Mutating a nanobody against a stress-response A/B barrel protein

The target is a stress-response A/B barrel domain-containing protein from Bacteroidota, possibly one domain of it: MLRHIVMMKFADRETRDKSARQVASLLNNLPDTVVSLKRMETGINLNTSHAAYDLVLTADFENKEGLEAYRIHPEHVAILNYLKPLVANSTVVDYFIKL

The starting binder is a 126-residue nanobody: EVQLLESGGGLVQAGDSLRLSCAASGRTFSIHAMGWFRQAPGKEREFVAAISFSGSITYYADSVKGRFTISRDNAKNTVYLQMNSLKPEDTAIYYCAAGKVGLFRKSYKPENYEYWGQGTQVTVSS

Computed backbone of the complex, before any changes:
């Protein structure tokens, strides 16, 4: 399995909570339409320190081909377009896991 | 927080075509799946068509498949229903509906839609 982790920090601090909840809902429903996305989990960060990001996703794929199919999927691309004006920073980690 | 307004209804003859529009307000249109439902007098509201928020996935009721086409333009905050080969049985009030954010599962169920328009009348004479 390939695990894909993304952390996001929103630009507008006044709307941070609302944005995090909406984006979490979008991501959590994505397995319904994106077949290659085997698991999606999201978390809204309780930590408010300067180093803290706001939202994390953890997604699992069978392999690199599954991750690529997800990246170009129209439903995922629509989420990216929605996110673009909202996200100030993001980071990504991809790694293999043993099941 | 989404308001929906249908337009394009009217009286047409059997075999004619008609295009319904649904204008949406609000900044979140692009993250709502959209549906069309209809209700004839004395009948329950029935599913017509649904479209995912990207527009890439569509569903149709069997009674309209091949005749009706749902589409959306996220830049204009608008959903369309192109209705071809209209029949008297298509006579109803047509409702535009917006799903809960990110939800597209079981789009034929009205319970999965959070916001509703007021409807537009379509009448098909023989």

The site is mostly helical. Nanobody CDR1 rests on the target's hydrophobic L26 and Y82, CDR2 gathers serines around target E75, and CDR3 reaches target S25, L26, N29 and D32. Numbering runs sequentially along each chain, without an antibody scheme, and mutations are always the binder's. Every structure and binding outcome here is computed, and none is measured.

Round 1 makes I31F/V101P/G102L/L103M. Binder I31 lies against target L26 and Y82, the V101 and G102 backbones hydrogen-bond to target S25 and N29 respectively, and L103 grazes N29. Does this variant lose affinity?

Result: Yes, predicted affinity falls sharply, and no reliable pose emerges. Proline and the loss of glycine may distort CDR3, but no mutation can be singled out.

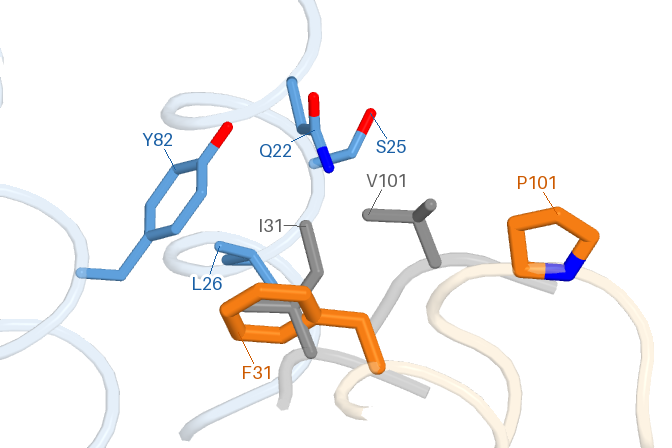
I31F/V101P, with old side chains gray and new ones orange, beside target Q22, S25, L26 and Y82 in blue. Throughout, dashed lines are the polar contacts of just the one model drawn; the text follows the consensus of the predictions, so the two can differ.

Round 2 makes G55P/L103I/F104H, at residues that only brush target E75, N29 and T33, respectively. Does this damage binding?

Result: It does; predicted binding suffers, and the pose is uncertain. Such light contacts do not explain the loss.

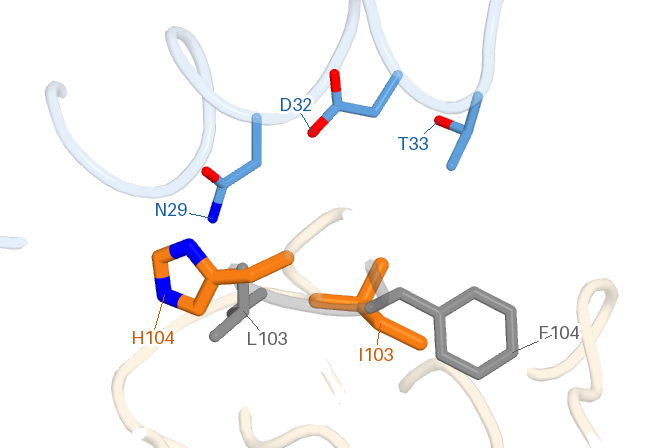
L103I/F104H near target N29, D32 and T33.

Round 3 makes S52G, removing a hydroxyl from a residue that hydrogen-bonds to target E75. Does this render the binder less effective?

Result: Yes, it is predicted to be far less effective, with no dependable placement. This design probably relies on the serine to hold E75 or to steady CDR2.

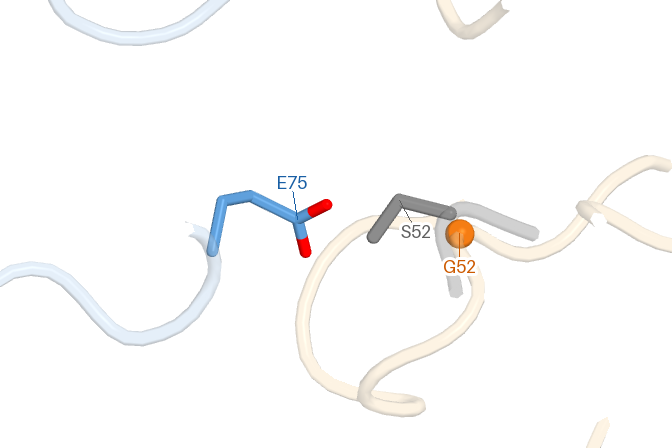
S52G beside target E75.

Round 4 makes I31L/S54G/V101T. Binder I31 meets target L26 and Y82, S54 contacts target P74 and hydrogen-bonds to E75, and V101 meets target S25 and L26. Does the variant lose affinity?

Result: Yes, much predicted affinity is lost, and the pose is unresolved. The missing S54 hydroxyl is one plausible cause among three.

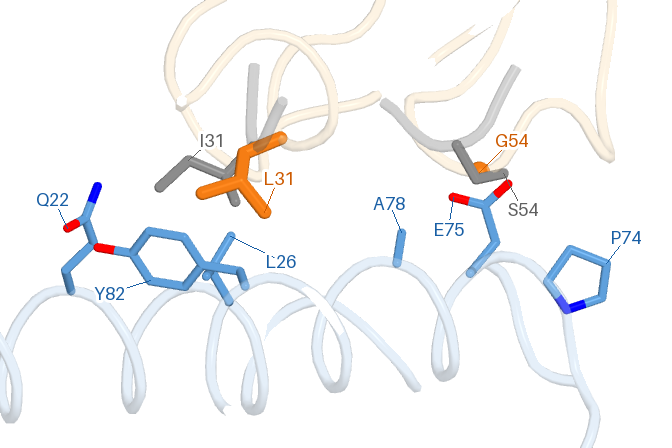
S54G and I31L with target L26, P74, E75 and Y82.

Round 5 makes R27Y/S52G/F53L/F104Y. Binder R27 has no steady contact, S52 bonds to target E75, F53 lies on target L26, A78 and I79, and F104 grazes target T33. Do these mutations damage binding?

Result: They don't; predicted binding improves, and this becomes the current lead. L53 keeps target A78 and adds a backbone hydrogen bond to E75, while Y104 settles against target N29 and T33. Binder T28 gains target Y82 and I57 gains E75, although positions 52, 56 and 101 lose hydrogen bonds and Y27 stays unengaged. Since S52G alone was harmful, its companions apparently compensate.

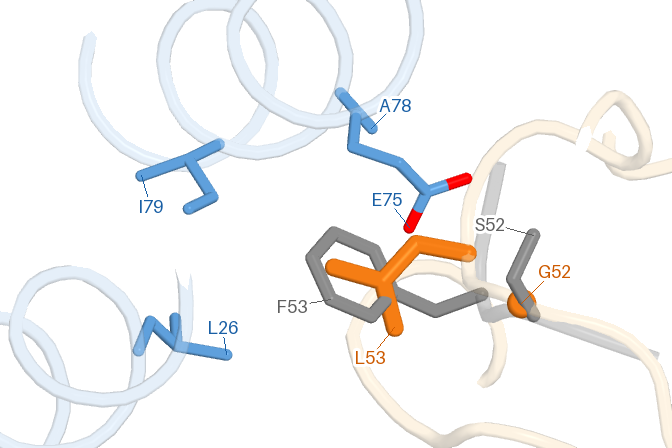
F53L and S52G with target L26, E75, A78 and I79.

Round 6 makes T28S/I31P/G102P/R105K. Binder T28 and I31 share target Y82, with I31 also meeting Q22 and L26. G102 skims target S25 and N29, and R105 forms a salt bridge with target D32. Is the binder now less effective?

Result: Yes, far less in the prediction, which finds no convincing pose. Two prolines may bend the loops, and lysine may not reproduce arginine's reach.

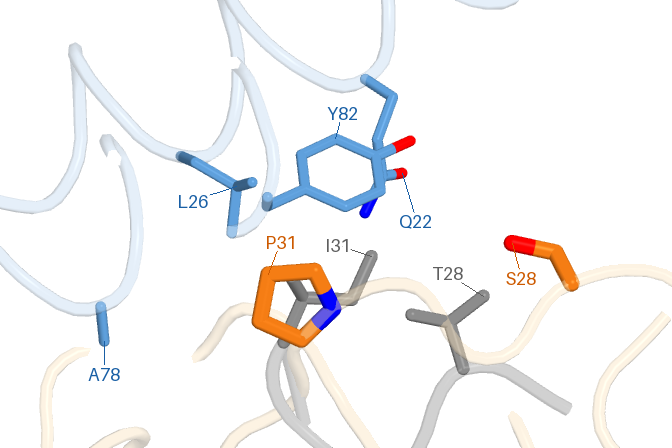
I31P and T28S near target Q22, L26 and Y82.

Round 7 makes G55D, at a glycine that just brushes target E75. Does the variant lose affinity?

Result: No, predicted affinity is about the same, and the mutation is not kept. D55 makes no steady contact, so its charge presumably stays clear of the acidic E75.

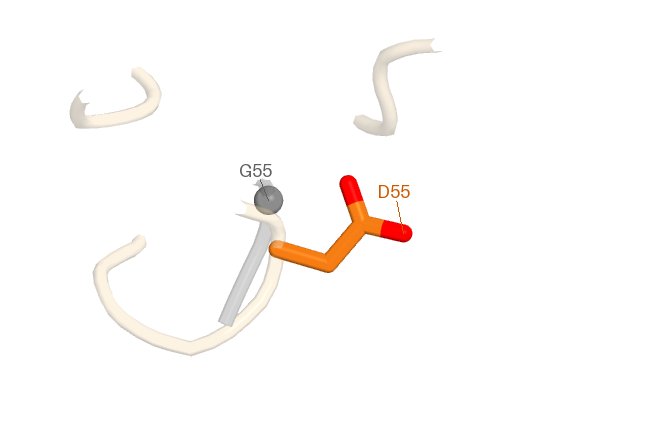
G55D, with no target residue close enough to draw.

Round 8 makes G102Y, where glycine lightly touches target S25 and N29. Does this damage binding?

Result: It does; modelled binding weakens, and the placement is doubtful. The ring may lack room, or the loop may need glycine's backbone freedom.

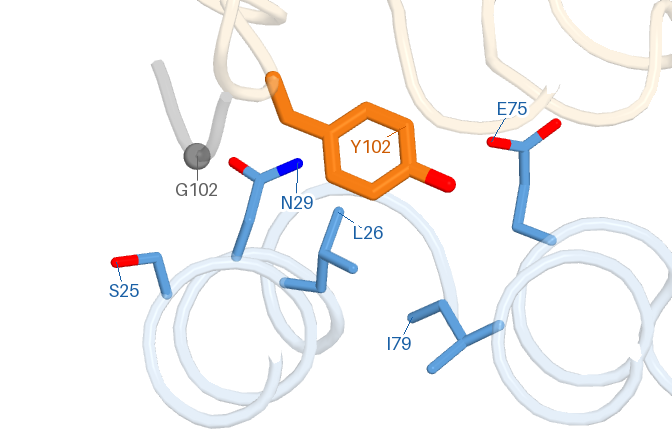
G102Y laid onto the earlier design's pose, near target S25, L26 and N29.

Round 9 makes S54T. The serine rests on target P74 and hydrogen-bonds to E75 through both backbone and side chain. Does threonine render the binder less effective?

Result: Yes, predicted binding is far weaker, with no trustworthy pose. Threonine keeps the hydroxyl, so its extra methyl probably crowds the site or misdirects the bond.

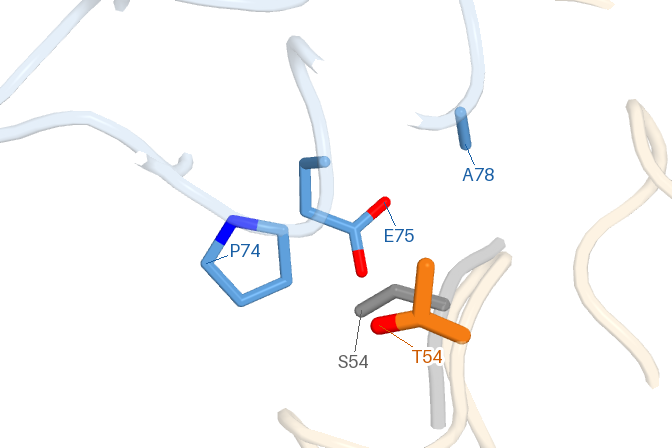
S54T beside target P74, E75 and A78.

Round 10 makes I31L/S54D/S56I/Y59N. Binder I31 meets target Q22, L26 and Y82, both serines touch target P74, S54 bonds to E75, and Y59 grazes target T33. Is affinity lost?

Result: Yes, predicted affinity drops steeply, and the pose is uncertain. D54 could repel target E75, though its effect is not isolated.

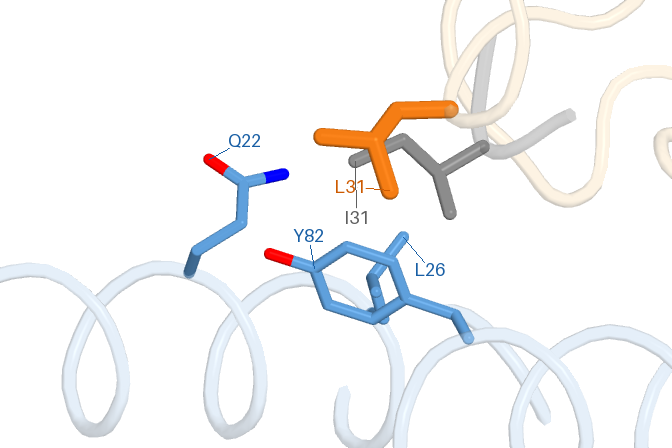
I31L with target Q22, L26 and Y82.

Round 11 makes V101L, lengthening a side chain that lies against target L26. Does this damage binding?

Result: It doesn't; computed binding improves, and V101L joins the current lead. L101 now leans on target Q22, and binder Y104 gains contact with target E75. Leucine's reach likely suits this stretch of helix.

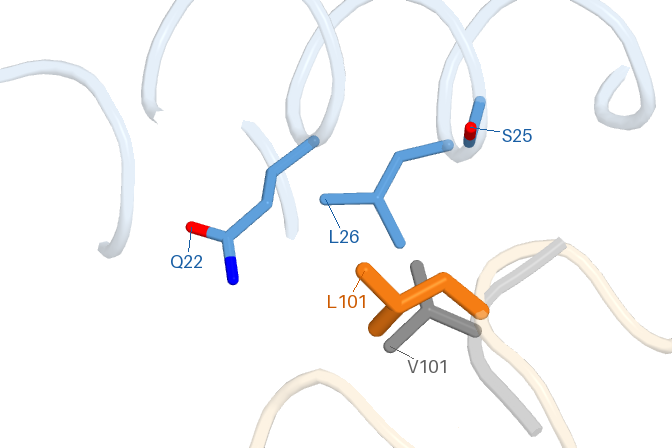
V101L beside target Q22, S25 and L26.

Round 12 makes T28L/I31L/I57L/Y104R. Binder T28 and I31 cover target Y82, with I31 also on L26. I57 and Y104 both meet target T33 and E75, and Y104 also touches N29 and hydrogen-bonds to E75. Is the binder less effective?

Result: Yes, it is modelled as much less effective, without a reliable pose. Reshaping several packing residues at once may spoil the fit.

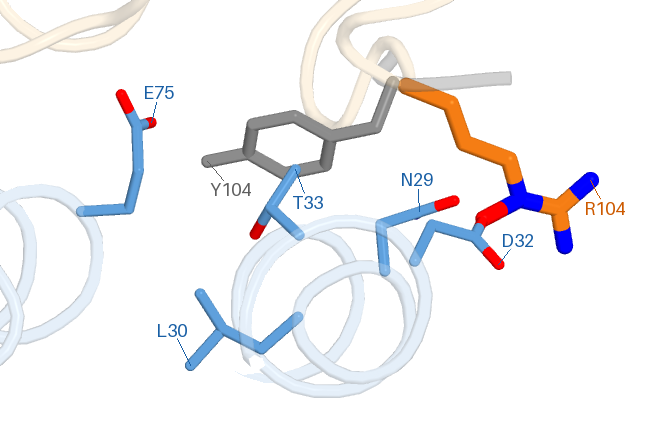
Y104R near target N29, D32, T33 and E75.

Round 13 makes L53E/Y59D/R105N. Binder L53 engages target E75 and A78, Y59 skims target T33, and R105 pairs with target D32. Does the variant lose affinity?

Result: Yes, the predicted loss is large, and no clear pose remains. Adding two acids and removing an arginine probably suits neither of the target's acidic E75 and D32.

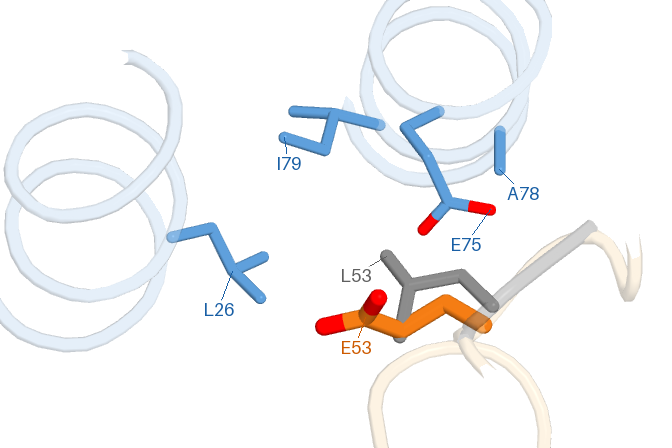
L53E laid onto the earlier design's pose, near target L26, E75, A78 and I79.

Round 14 makes L101D/G102P/Y104T. Binder L101 contacts target Q22, the G102 backbone bonds to target N29, and Y104 spans target N29, T33 and E75. Do these mutations damage binding?

Result: They do; predicted binding suffers badly. D101 hydrogen-bonds to target N29, P102 meets target L26 and N29, and T104 touches target D32, where binder R105 loses its packing. These contacts apparently cannot replace the old ones.

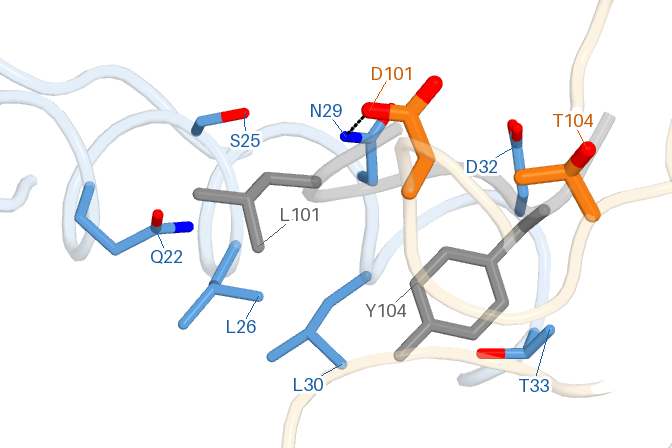
Y104T and L101D with target Q22, N29, D32 and T33.

Round 15 makes L53A/I57S/Y104F/S107I. Binder L53, I57 and Y104 all engage target E75, and between them A78, T33 and N29, while binder S107 has no steady partner. Does this render the binder less effective?

Result: Yes, far less by prediction, with the pose unresolved. Shortening L53 and I57 may remove useful packing, but the four effects cannot be separated.

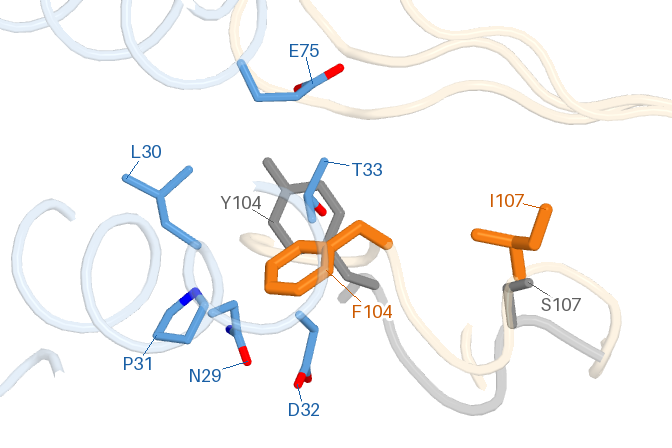
Y104F/S107I near target N29, D32, T33 and E75.

Round 16 makes T28Q/Y59H/Y104G. Binder T28 rests on target Y82, Y59 brushes target T33, and Y104 covers target N29, T33 and E75. Does the variant lose affinity?

Result: Yes, predicted affinity declines. Q28 keeps target Y82, H59 has no steady contact, and G104 only grazes target N29 and D32. Losing the ring probably outweighs a new backbone bond from binder L103 to N29.

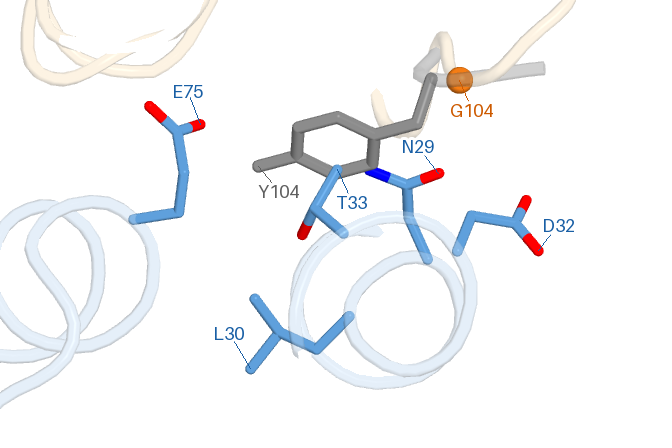
Y104G with target N29, D32, T33 and E75.

Round 17 makes I31T/G52S/Y104F. Binder I31 sits on target L26 and Y82, G52 scarcely reaches target E75, and Y104 hydrogen-bonds to E75 while covering N29 and T33. Does this damage binding?

Result: It doesn't; predicted binding improves, and all three enter the current lead. T31 keeps both partners, while F104 retains only target T33. Binder S52 and S56 bond to E75 again, and the L101 backbone bonds to target N29, though L53 leaves target A78 and I57 leaves E75. The restored serine network may repay the lost tyrosine bond, but no mutation earns the credit alone.

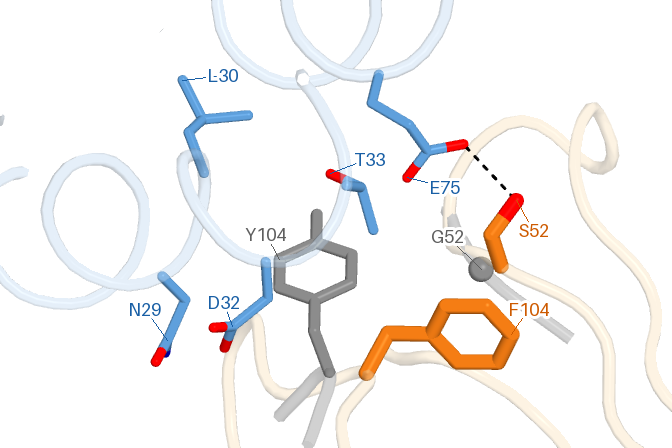
Y104F and G52S with target N29, T33 and E75.

The best design is that of round 17: EVQLLESGGGLVQAGDSLRLSCAASGYTFSTHAMGWFRQAPGKEREFVAAISLSGSITYYADSVKGRFTISRDNAKNTVYLQMNSLKPEDTAIYYCAAGKLGLFRKSYKPENYEYWGQGTQVTVSS

It carries R27Y/I31T/F53L/V101L, with positions 52 and 104 back at their starting residues. It is predicted to bind far better than the start, with moderate confidence in its interface.

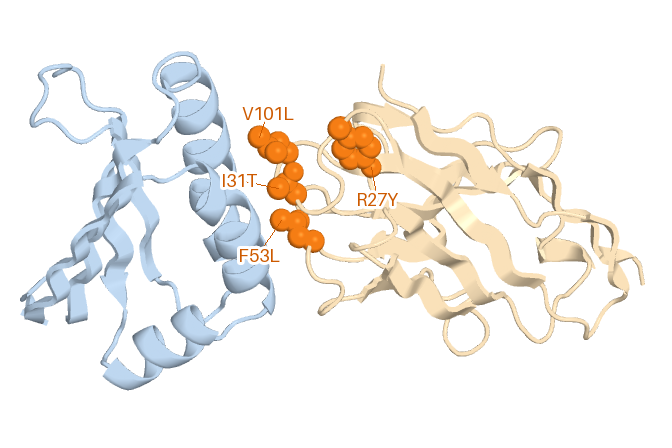
The whole final complex, with the target pale blue, the binder pale orange and side chains differing from the start as orange spheres.

What, then, does this target want? The predictions favor small hydrogen-bond donors around target E75: binder S52, S54 and S56, supported by the L53 backbone. They favor modest side chains at binder 28 and 31 against target Y82, and leucine at 101 against target Q22 and L26, the only gain traced to a single mutation. Binder I57 and an aromatic ring at 104 cover target T33, and R105 pairs with target D32, although these positions were only changed in combinations.

The predictions disfavor replacing S54, even with threonine, and putting tyrosine in place of G102. Less certainly, they argue against prolines in the binding loops, acids at 53, 54 or 101, and giving up the ring at 104 or the arginine at 105.